Target, the peptidoglycan binding-like domain-containing protein from Nocardiopsis: MSTFEIIASNGQEVDWDNPVPRWGFTDGADSFVDEVAYQDGDTITDAVVRFQQAGKLPTGEVSVGERERCDVDWVHKDHPHRYRVTVTE

Starting antibody Fv, numbered sequentially along each chain: VH: QVQLQESGPGLVAPSQSLSITCTVSGFSLTKRVVNWVRQPPGKGLEWLGMIASKGIKRYNSALKSRLSISKDNSKSQVFLKMNSLHTDDTARYYCARSLGTFMDYWGQGTTLTVSS VL: DIVLTQSPASLSASVGETVTITCRASGNVVGEVAWYQQKQGKSPQLLVYSADYLLDGVPSRFSGSGSGTQYSLKINSLQPEDFGSYYCQHAASHPFTFGGGTKLEIK

All structures and binding effects described here were predicted by computation, and none was measured.

## Design 1: heavy-chain I56T

Heavy-chain Ile56, in CDR-H2, packed against Gln39 in a target loop. Applied to the starting binder, I56T was predicted to be neutral for binding. The smaller threonine only grazed Gln39, which suggested that the original packing contributed little. The starting Fv remained the parent sequence.

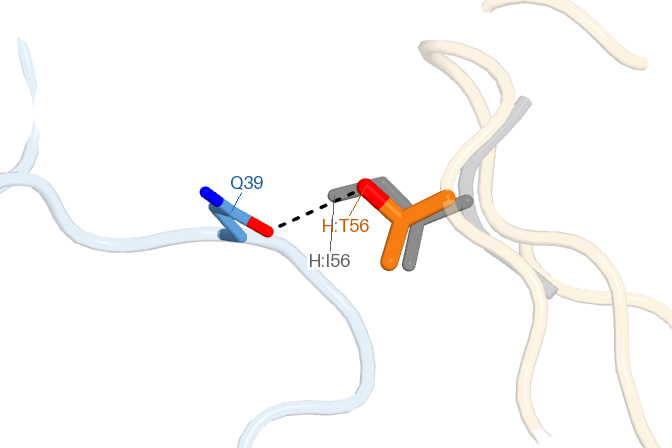
Heavy-chain I56T beside target Gln39, with the old side chain in gray, the new one in orange and target residues in blue. Here and below, any dashes link polar atoms that lie close in one sampled model; the discussion ignores those that don't recur across predictions.

## Design 2: light-chain G31D

Light-chain Gly31, in CDR-L1, formed a backbone hydrogen bond with Arg67 on a target strand. Set against the parent sequence, the G31D variant was a far weaker predicted binder. It could not be placed reliably on the target. Although aspartate might have paired with arginine, this close backbone approach probably left little room for a side chain. Gly31 was kept.

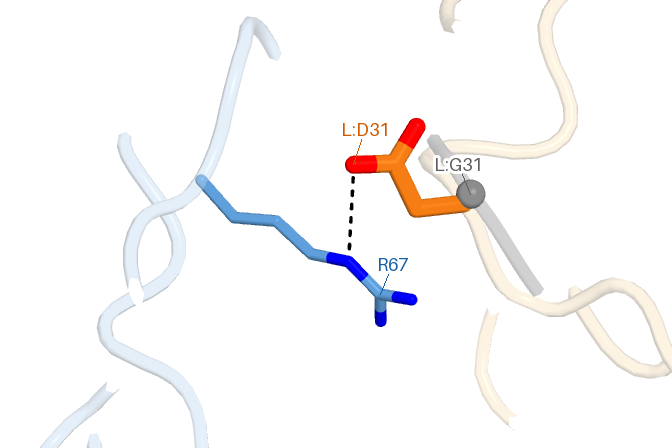
Light-chain G31D with target Arg67.

## Design 3: light-chain S50T/Y53N

In CDR-L2, light-chain Ser50 hydrogen-bonded to target Arg67 through both backbone and side chain, while Tyr53 packed against and hydrogen-bonded to target Arg69 and His81. With S50T/Y53N, engagement with the target was predicted to be impaired.

Thr50 rested against His81 but no longer bonded to Arg67, and Asn53 retained only a hydrogen bond to Arg69. Light-chain Val30 also lost its backbone bond to Arg67. Threonine's branching and the removal of the aromatic ring were both plausible causes, but their effects could not be separated. Neither change was kept.

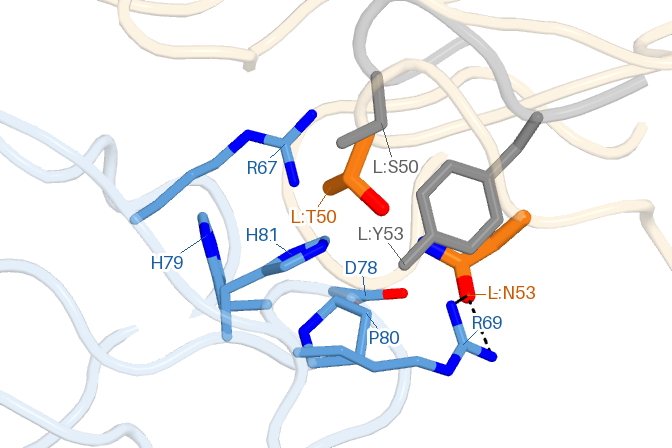
Light-chain S50T/Y53N with target Arg67, Arg69, Pro80 and His81.

## Design 4: heavy-chain K54N

Heavy-chain Lys54, in CDR-H2, had no stable contact with the target. In this binder, K54N was predicted to be beneficial for binding. Asn54 just brushed target Gln39, too light a contact to explain the gain, although a short, neutral amide may have suited that neighbor better than a long, charged lysine. This design became the parent sequence.

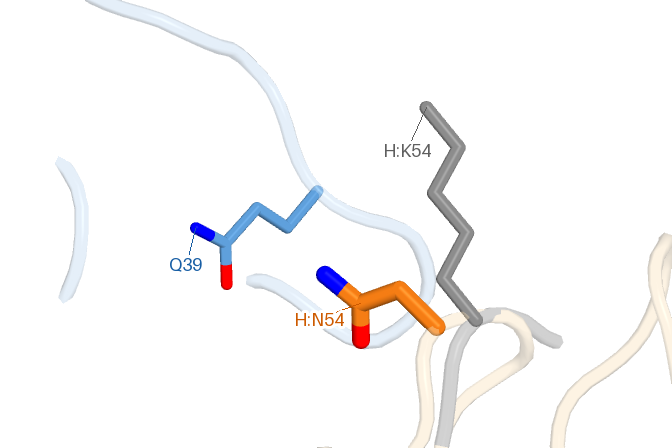
Heavy-chain K54N near target Gln39.

## Design 5: light-chain S93E

Light-chain Ser93, in CDR-L3, lay against Thr45 in a target helix. The S93E variant was modelled as a weaker binder than the parent sequence. Glu93 still touched Thr45, but light-chain Val30 lost its packing against target Arg67 and Tyr83. A carboxylate close to target Asp46 may have been repelled, shifting the light chain slightly. The change was dropped.

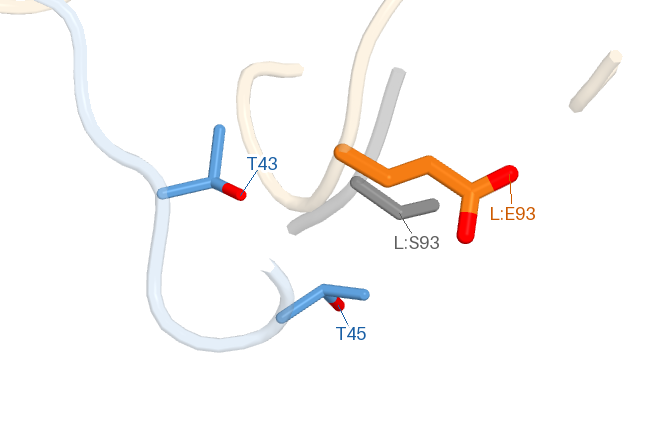
Light-chain S93E with target Thr43 and Thr45.

## Design 6: light-chain E32S

Light-chain Glu32, in CDR-L1, formed a salt bridge with target Arg67 and both hydrogen-bonded to and packed against target Tyr83. If the binder took on E32S, its engagement was expected to be severely impaired. No dependable binding arrangement emerged. Serine lacks the charge and reach to join these strand residues, so glutamate appeared to be an anchor, and it was retained.

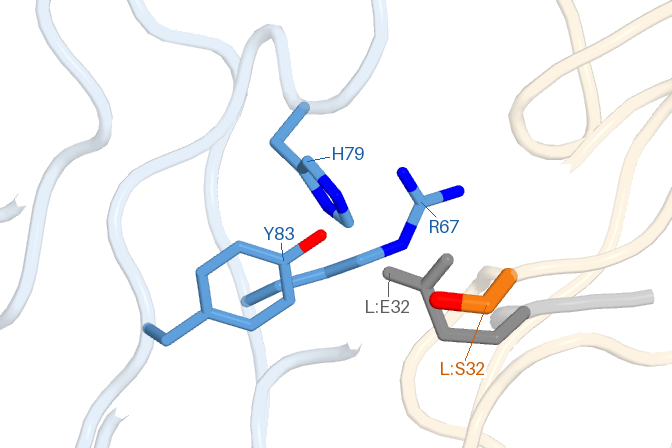
Light-chain E32S with target Arg67, His79 and Tyr83.

## Design 7: heavy-chain V33Q

Heavy-chain Val33, in CDR-H1, packed against the target loop residue Asp40. Applied to the parent sequence, V33Q was predicted to be detrimental to binding. Gln33 made a backbone hydrogen bond with Asp40 in place of the packing, and heavy-chain Asn54 gained a hydrogen bond to target Gln39. These bonds may not have repaid the cost of ordering a flexible amide and stripping away its water. Val33 stayed.

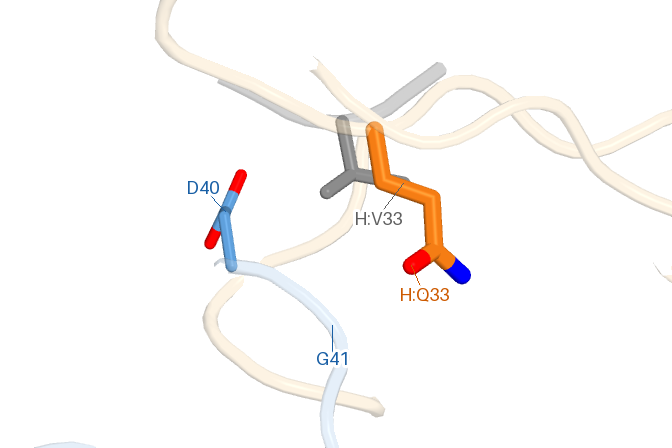
Heavy-chain V33Q beside target Asp40 and Gly41.

## Design 8: heavy-chain S53Y

Heavy-chain Ser53, in CDR-H2, hydrogen-bonded to target Asp40 and packed against it. Compared with the parent sequence, the S53Y variant was a much weaker predicted binder. Its position on the target was uncertain. In this background, the large ring may have been hard to fit where a small hydroxyl had met the carboxylate. The change was not carried forward.

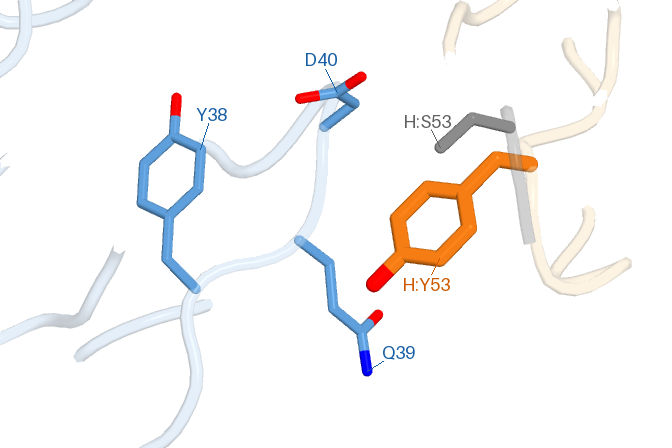
Heavy-chain S53Y with target Tyr38, Gln39 and Asp40.

## Design 9: light-chain E32S/A92D

Light-chain Glu32 held target Arg67 and Tyr83, while Ala92, in CDR-L3, made a backbone hydrogen bond with target Thr45. With E32S/A92D, predicted engagement was greatly impaired. The model gave no trustworthy complex. E32S alone had done the same, so A92D evidently offered no rescue, but its own effect remained unknown. Both changes were discarded.

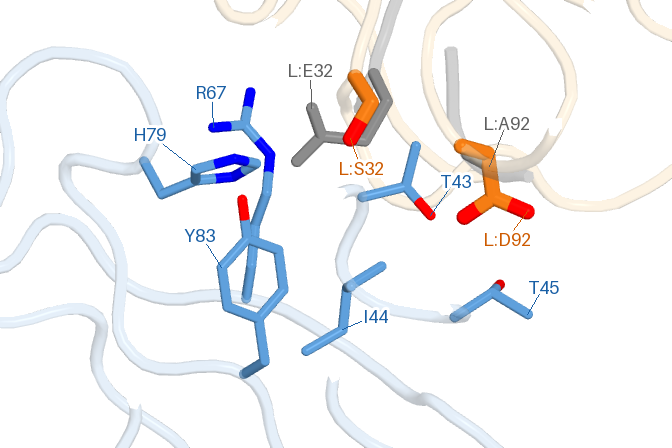
Light-chain E32S/A92D with target Ile44, Thr45, Arg67 and Tyr83.

## Design 10: light-chain Y53F

In the parent sequence, light-chain Tyr53 hydrogen-bonded to target Arg69 and packed against Arg69, Pro80 and His81. Y53F was predicted to be detrimental to binding. Phe53 still lay against Arg69 and Pro80, but the hydrogen bond and the His81 contact were gone. Since only the hydroxyl had been removed, that group probably both bonded to the arginine and helped seat the ring. Tyr53 was kept.

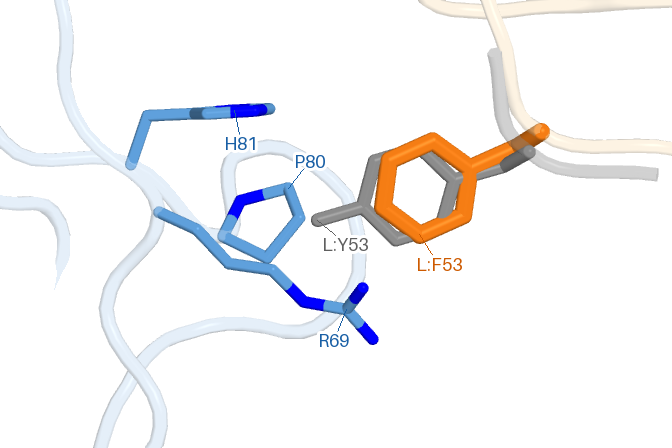
Light-chain Y53F with target Arg69, Pro80 and His81.

## Design 11: heavy-chain T101E

Heavy-chain Thr101, in CDR-H3, packed against Gly41 in a target loop. Set against the parent sequence, the T101E variant was computed to be a far weaker binder. It did not settle into a credible binding mode. Gly41 lies between Asp40 and Asp42, so a longer, negatively charged side chain probably met repulsion and perhaps crowding. The parent sequence was unchanged.

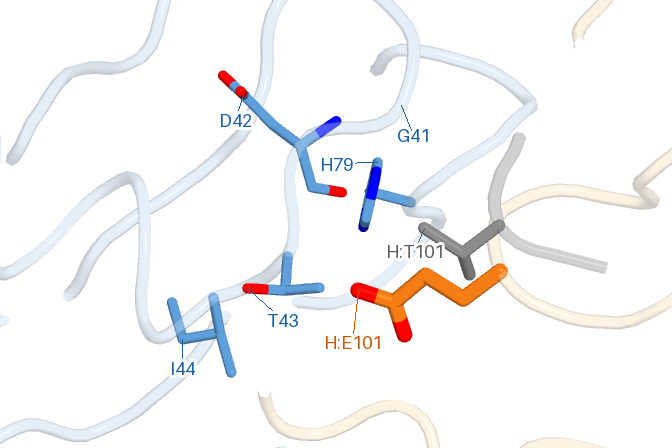
Heavy-chain T101E with target Gly41, Asp42, Thr43 and His79.

## Design 12: heavy-chain G100L

Heavy-chain Gly100, also in CDR-H3, made a backbone hydrogen bond with Asp78 in another target loop. If the binder took on G100L, its engagement was expected to be strongly impaired. The complex could not be modelled with confidence. Leucine may have obstructed the backbone's approach to Asp78 or disfavored a loop shape that glycine allowed. Gly100 was retained.

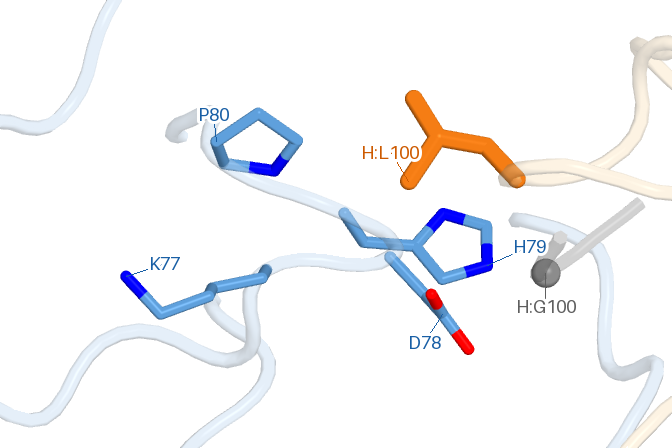
Heavy-chain G100L with target Lys77, Asp78, His79 and Pro80.

## Design 13: heavy-chain T101G

This design returned to heavy-chain Thr101 and its packing against target Gly41. Applied to this binder, T101G was predicted to weaken binding. Gly101 made no lasting target contact, and target Arg67 lost both its packing with light-chain Val30 and a hydrogen bond with light-chain Ser50. Taken with T101E, this suggested that a compact, uncharged side chain here helped steady the wider interface. Thr101 stayed.

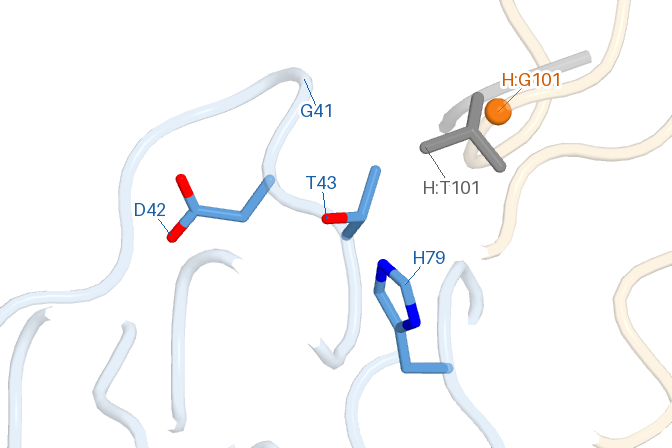
Heavy-chain T101G with target Gly41, Asp42, Thr43 and His79.

## Design 14: light-chain G31Y

Light-chain Gly31 still made its backbone hydrogen bond with target Arg67. The G31Y variant was a far weaker predicted binder than the parent sequence. No reliable placement on the target was found. A small acid and a large aromatic had now fared alike, pointing to a need for glycine's size or backbone freedom. The change was rejected.

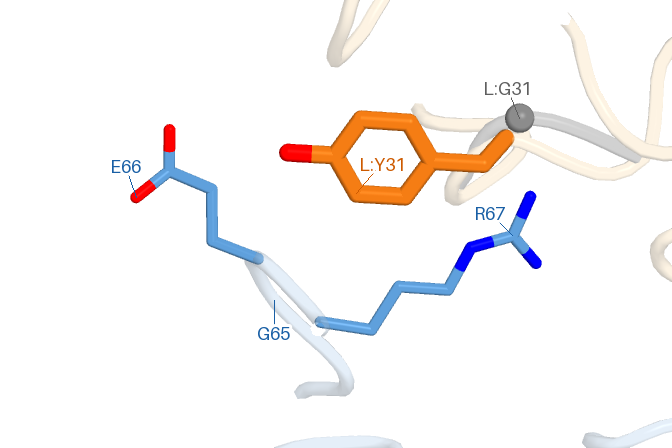
Light-chain G31Y beside target Gly65, Glu66 and Arg67.

## Design 15: light-chain A92F

Light-chain Ala92 met the target helix through its backbone hydrogen bond with Thr45. With A92F, engagement with the target was predicted to be enhanced.

Phe92 preserved that bond and packed against target Ile44 and Val64. Nearby, light-chain Asn28 moved its hydrogen bond from the backbone of target Val64 to that of Gly65, and light-chain Val30 lost its packing against Arg67. The ring probably covered a hydrophobic patch between helix and strand that alanine could not reach. A92F joined heavy-chain K54N in the parent sequence.

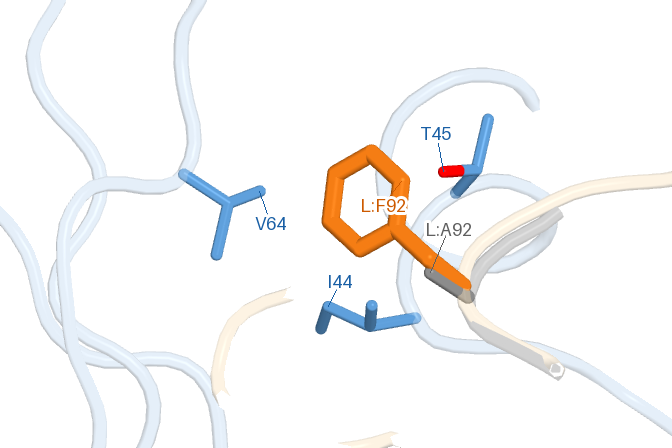
Light-chain A92F with target Ile44, Thr45 and Val64.

## Design 16: light-chain S50Q/S93T

Light-chain Ser50 hydrogen-bonded to target Arg67 through backbone and side chain, and Ser93 packed against target Thr45. Applied together, S50Q/S93T was predicted to be beneficial for binding.

Gln50 kept the bonds to Arg67, added one to the backbone of target Asp78 and packed against His81. Thr93 touched Thr45 as serine had. Glutamine's longer, unbranched reach offered a plausible explanation, but neither change was tested alone, so neither could be given the credit. Both entered the parent sequence.

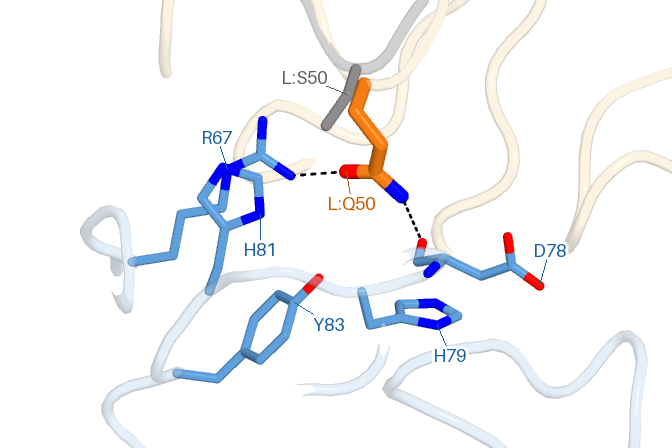
Light-chain S50Q with target Arg67, Asp78 and His81.

## Design 17: heavy-chain S53Y/T101V

In the updated parent sequence, heavy-chain Ser53 had no persistent target contact, and Thr101 packed against target Thr43. Set against it, the S53Y/T101V variant was a weaker predicted binder.

Tyr53 packed against target Gln39 and Asp40, and Val101 against Gly41 and Thr43, so the contacts did not explain the decline. The earlier S53Y result made tyrosine a suspect, but the background differed and T101V was never tested alone. Neither change was kept.

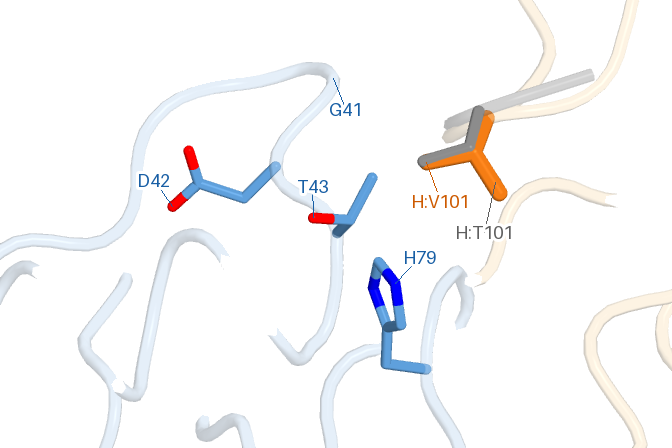
Heavy-chain T101V with target Gly41, Asp42, Thr43 and His79.

## The final sequence

Design 16 was the best overall, combining heavy-chain K54N with light-chain S50Q/A92F/S93T. It was predicted to bind far better than the starting Fv, and its interface was modelled with confidence.

Final Fv: VH: QVQLQESGPGLVAPSQSLSITCTVSGFSLTKRVVNWVRQPPGKGLEWLGMIASNGIKRYNSALKSRLSISKDNSKSQVFLKMNSLHTDDTARYYCARSLGTFMDYWGQGTTLTVSS VL: DIVLTQSPASLSASVGETVTITCRASGNVVGEVAWYQQKQGKSPQLLVYQADYLLDGVPSRFSGSGSGTQYSLKINSLQPEDFGSYYCQHAFTHPFTFGGGTKLEIK

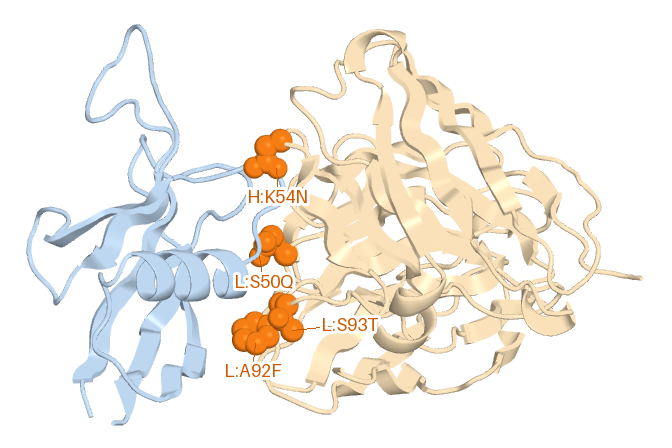
The whole final complex, with the target in pale blue, the binder in pale orange and side chains that differ from the start as orange spheres.

## What the predictions favored against this target

The light chain carried most of the interface, centered on target Arg67. The predictions favored glycine at light-chain position 31 for a close backbone approach, and glutamate at 32 to pair with Arg67 and bond to Tyr83. Val30 added a backbone bond and packing along the same strands. Tyrosine at 53 supplied both ring and hydroxyl near target Arg69, which also formed a salt bridge with light-chain Asp52.

An aromatic ring at light-chain position 92 suited target Ile44 and Val64. Glutamine at 50, spanning target Arg67, Asp78 and His81, was favored as a pair with threonine at 93 against target Thr45.

The heavy chain faced a more acidic surface. There the predictions favored glycine at 100, threonine at 101, compact residues at 33 and 53, and asparagine at 54, which hydrogen-bonded to target Gln39 in the final model. Heavy-chain Arg58 paired with target Asp46 but was never varied, while position 56 tolerated either isoleucine or threonine.

The predictions argued against replacing the glycines at light-chain 31 and heavy-chain 100, placing glutamate near the target's aspartates at heavy-chain 101 or light-chain 93, and trimming light-chain Glu32, light-chain Tyr53 or heavy-chain Thr101. New contacts alone were no guarantee of better predicted binding, and the favored light-chain changes extended the interface while preserving its hydrogen bonds to Arg67 and Thr45.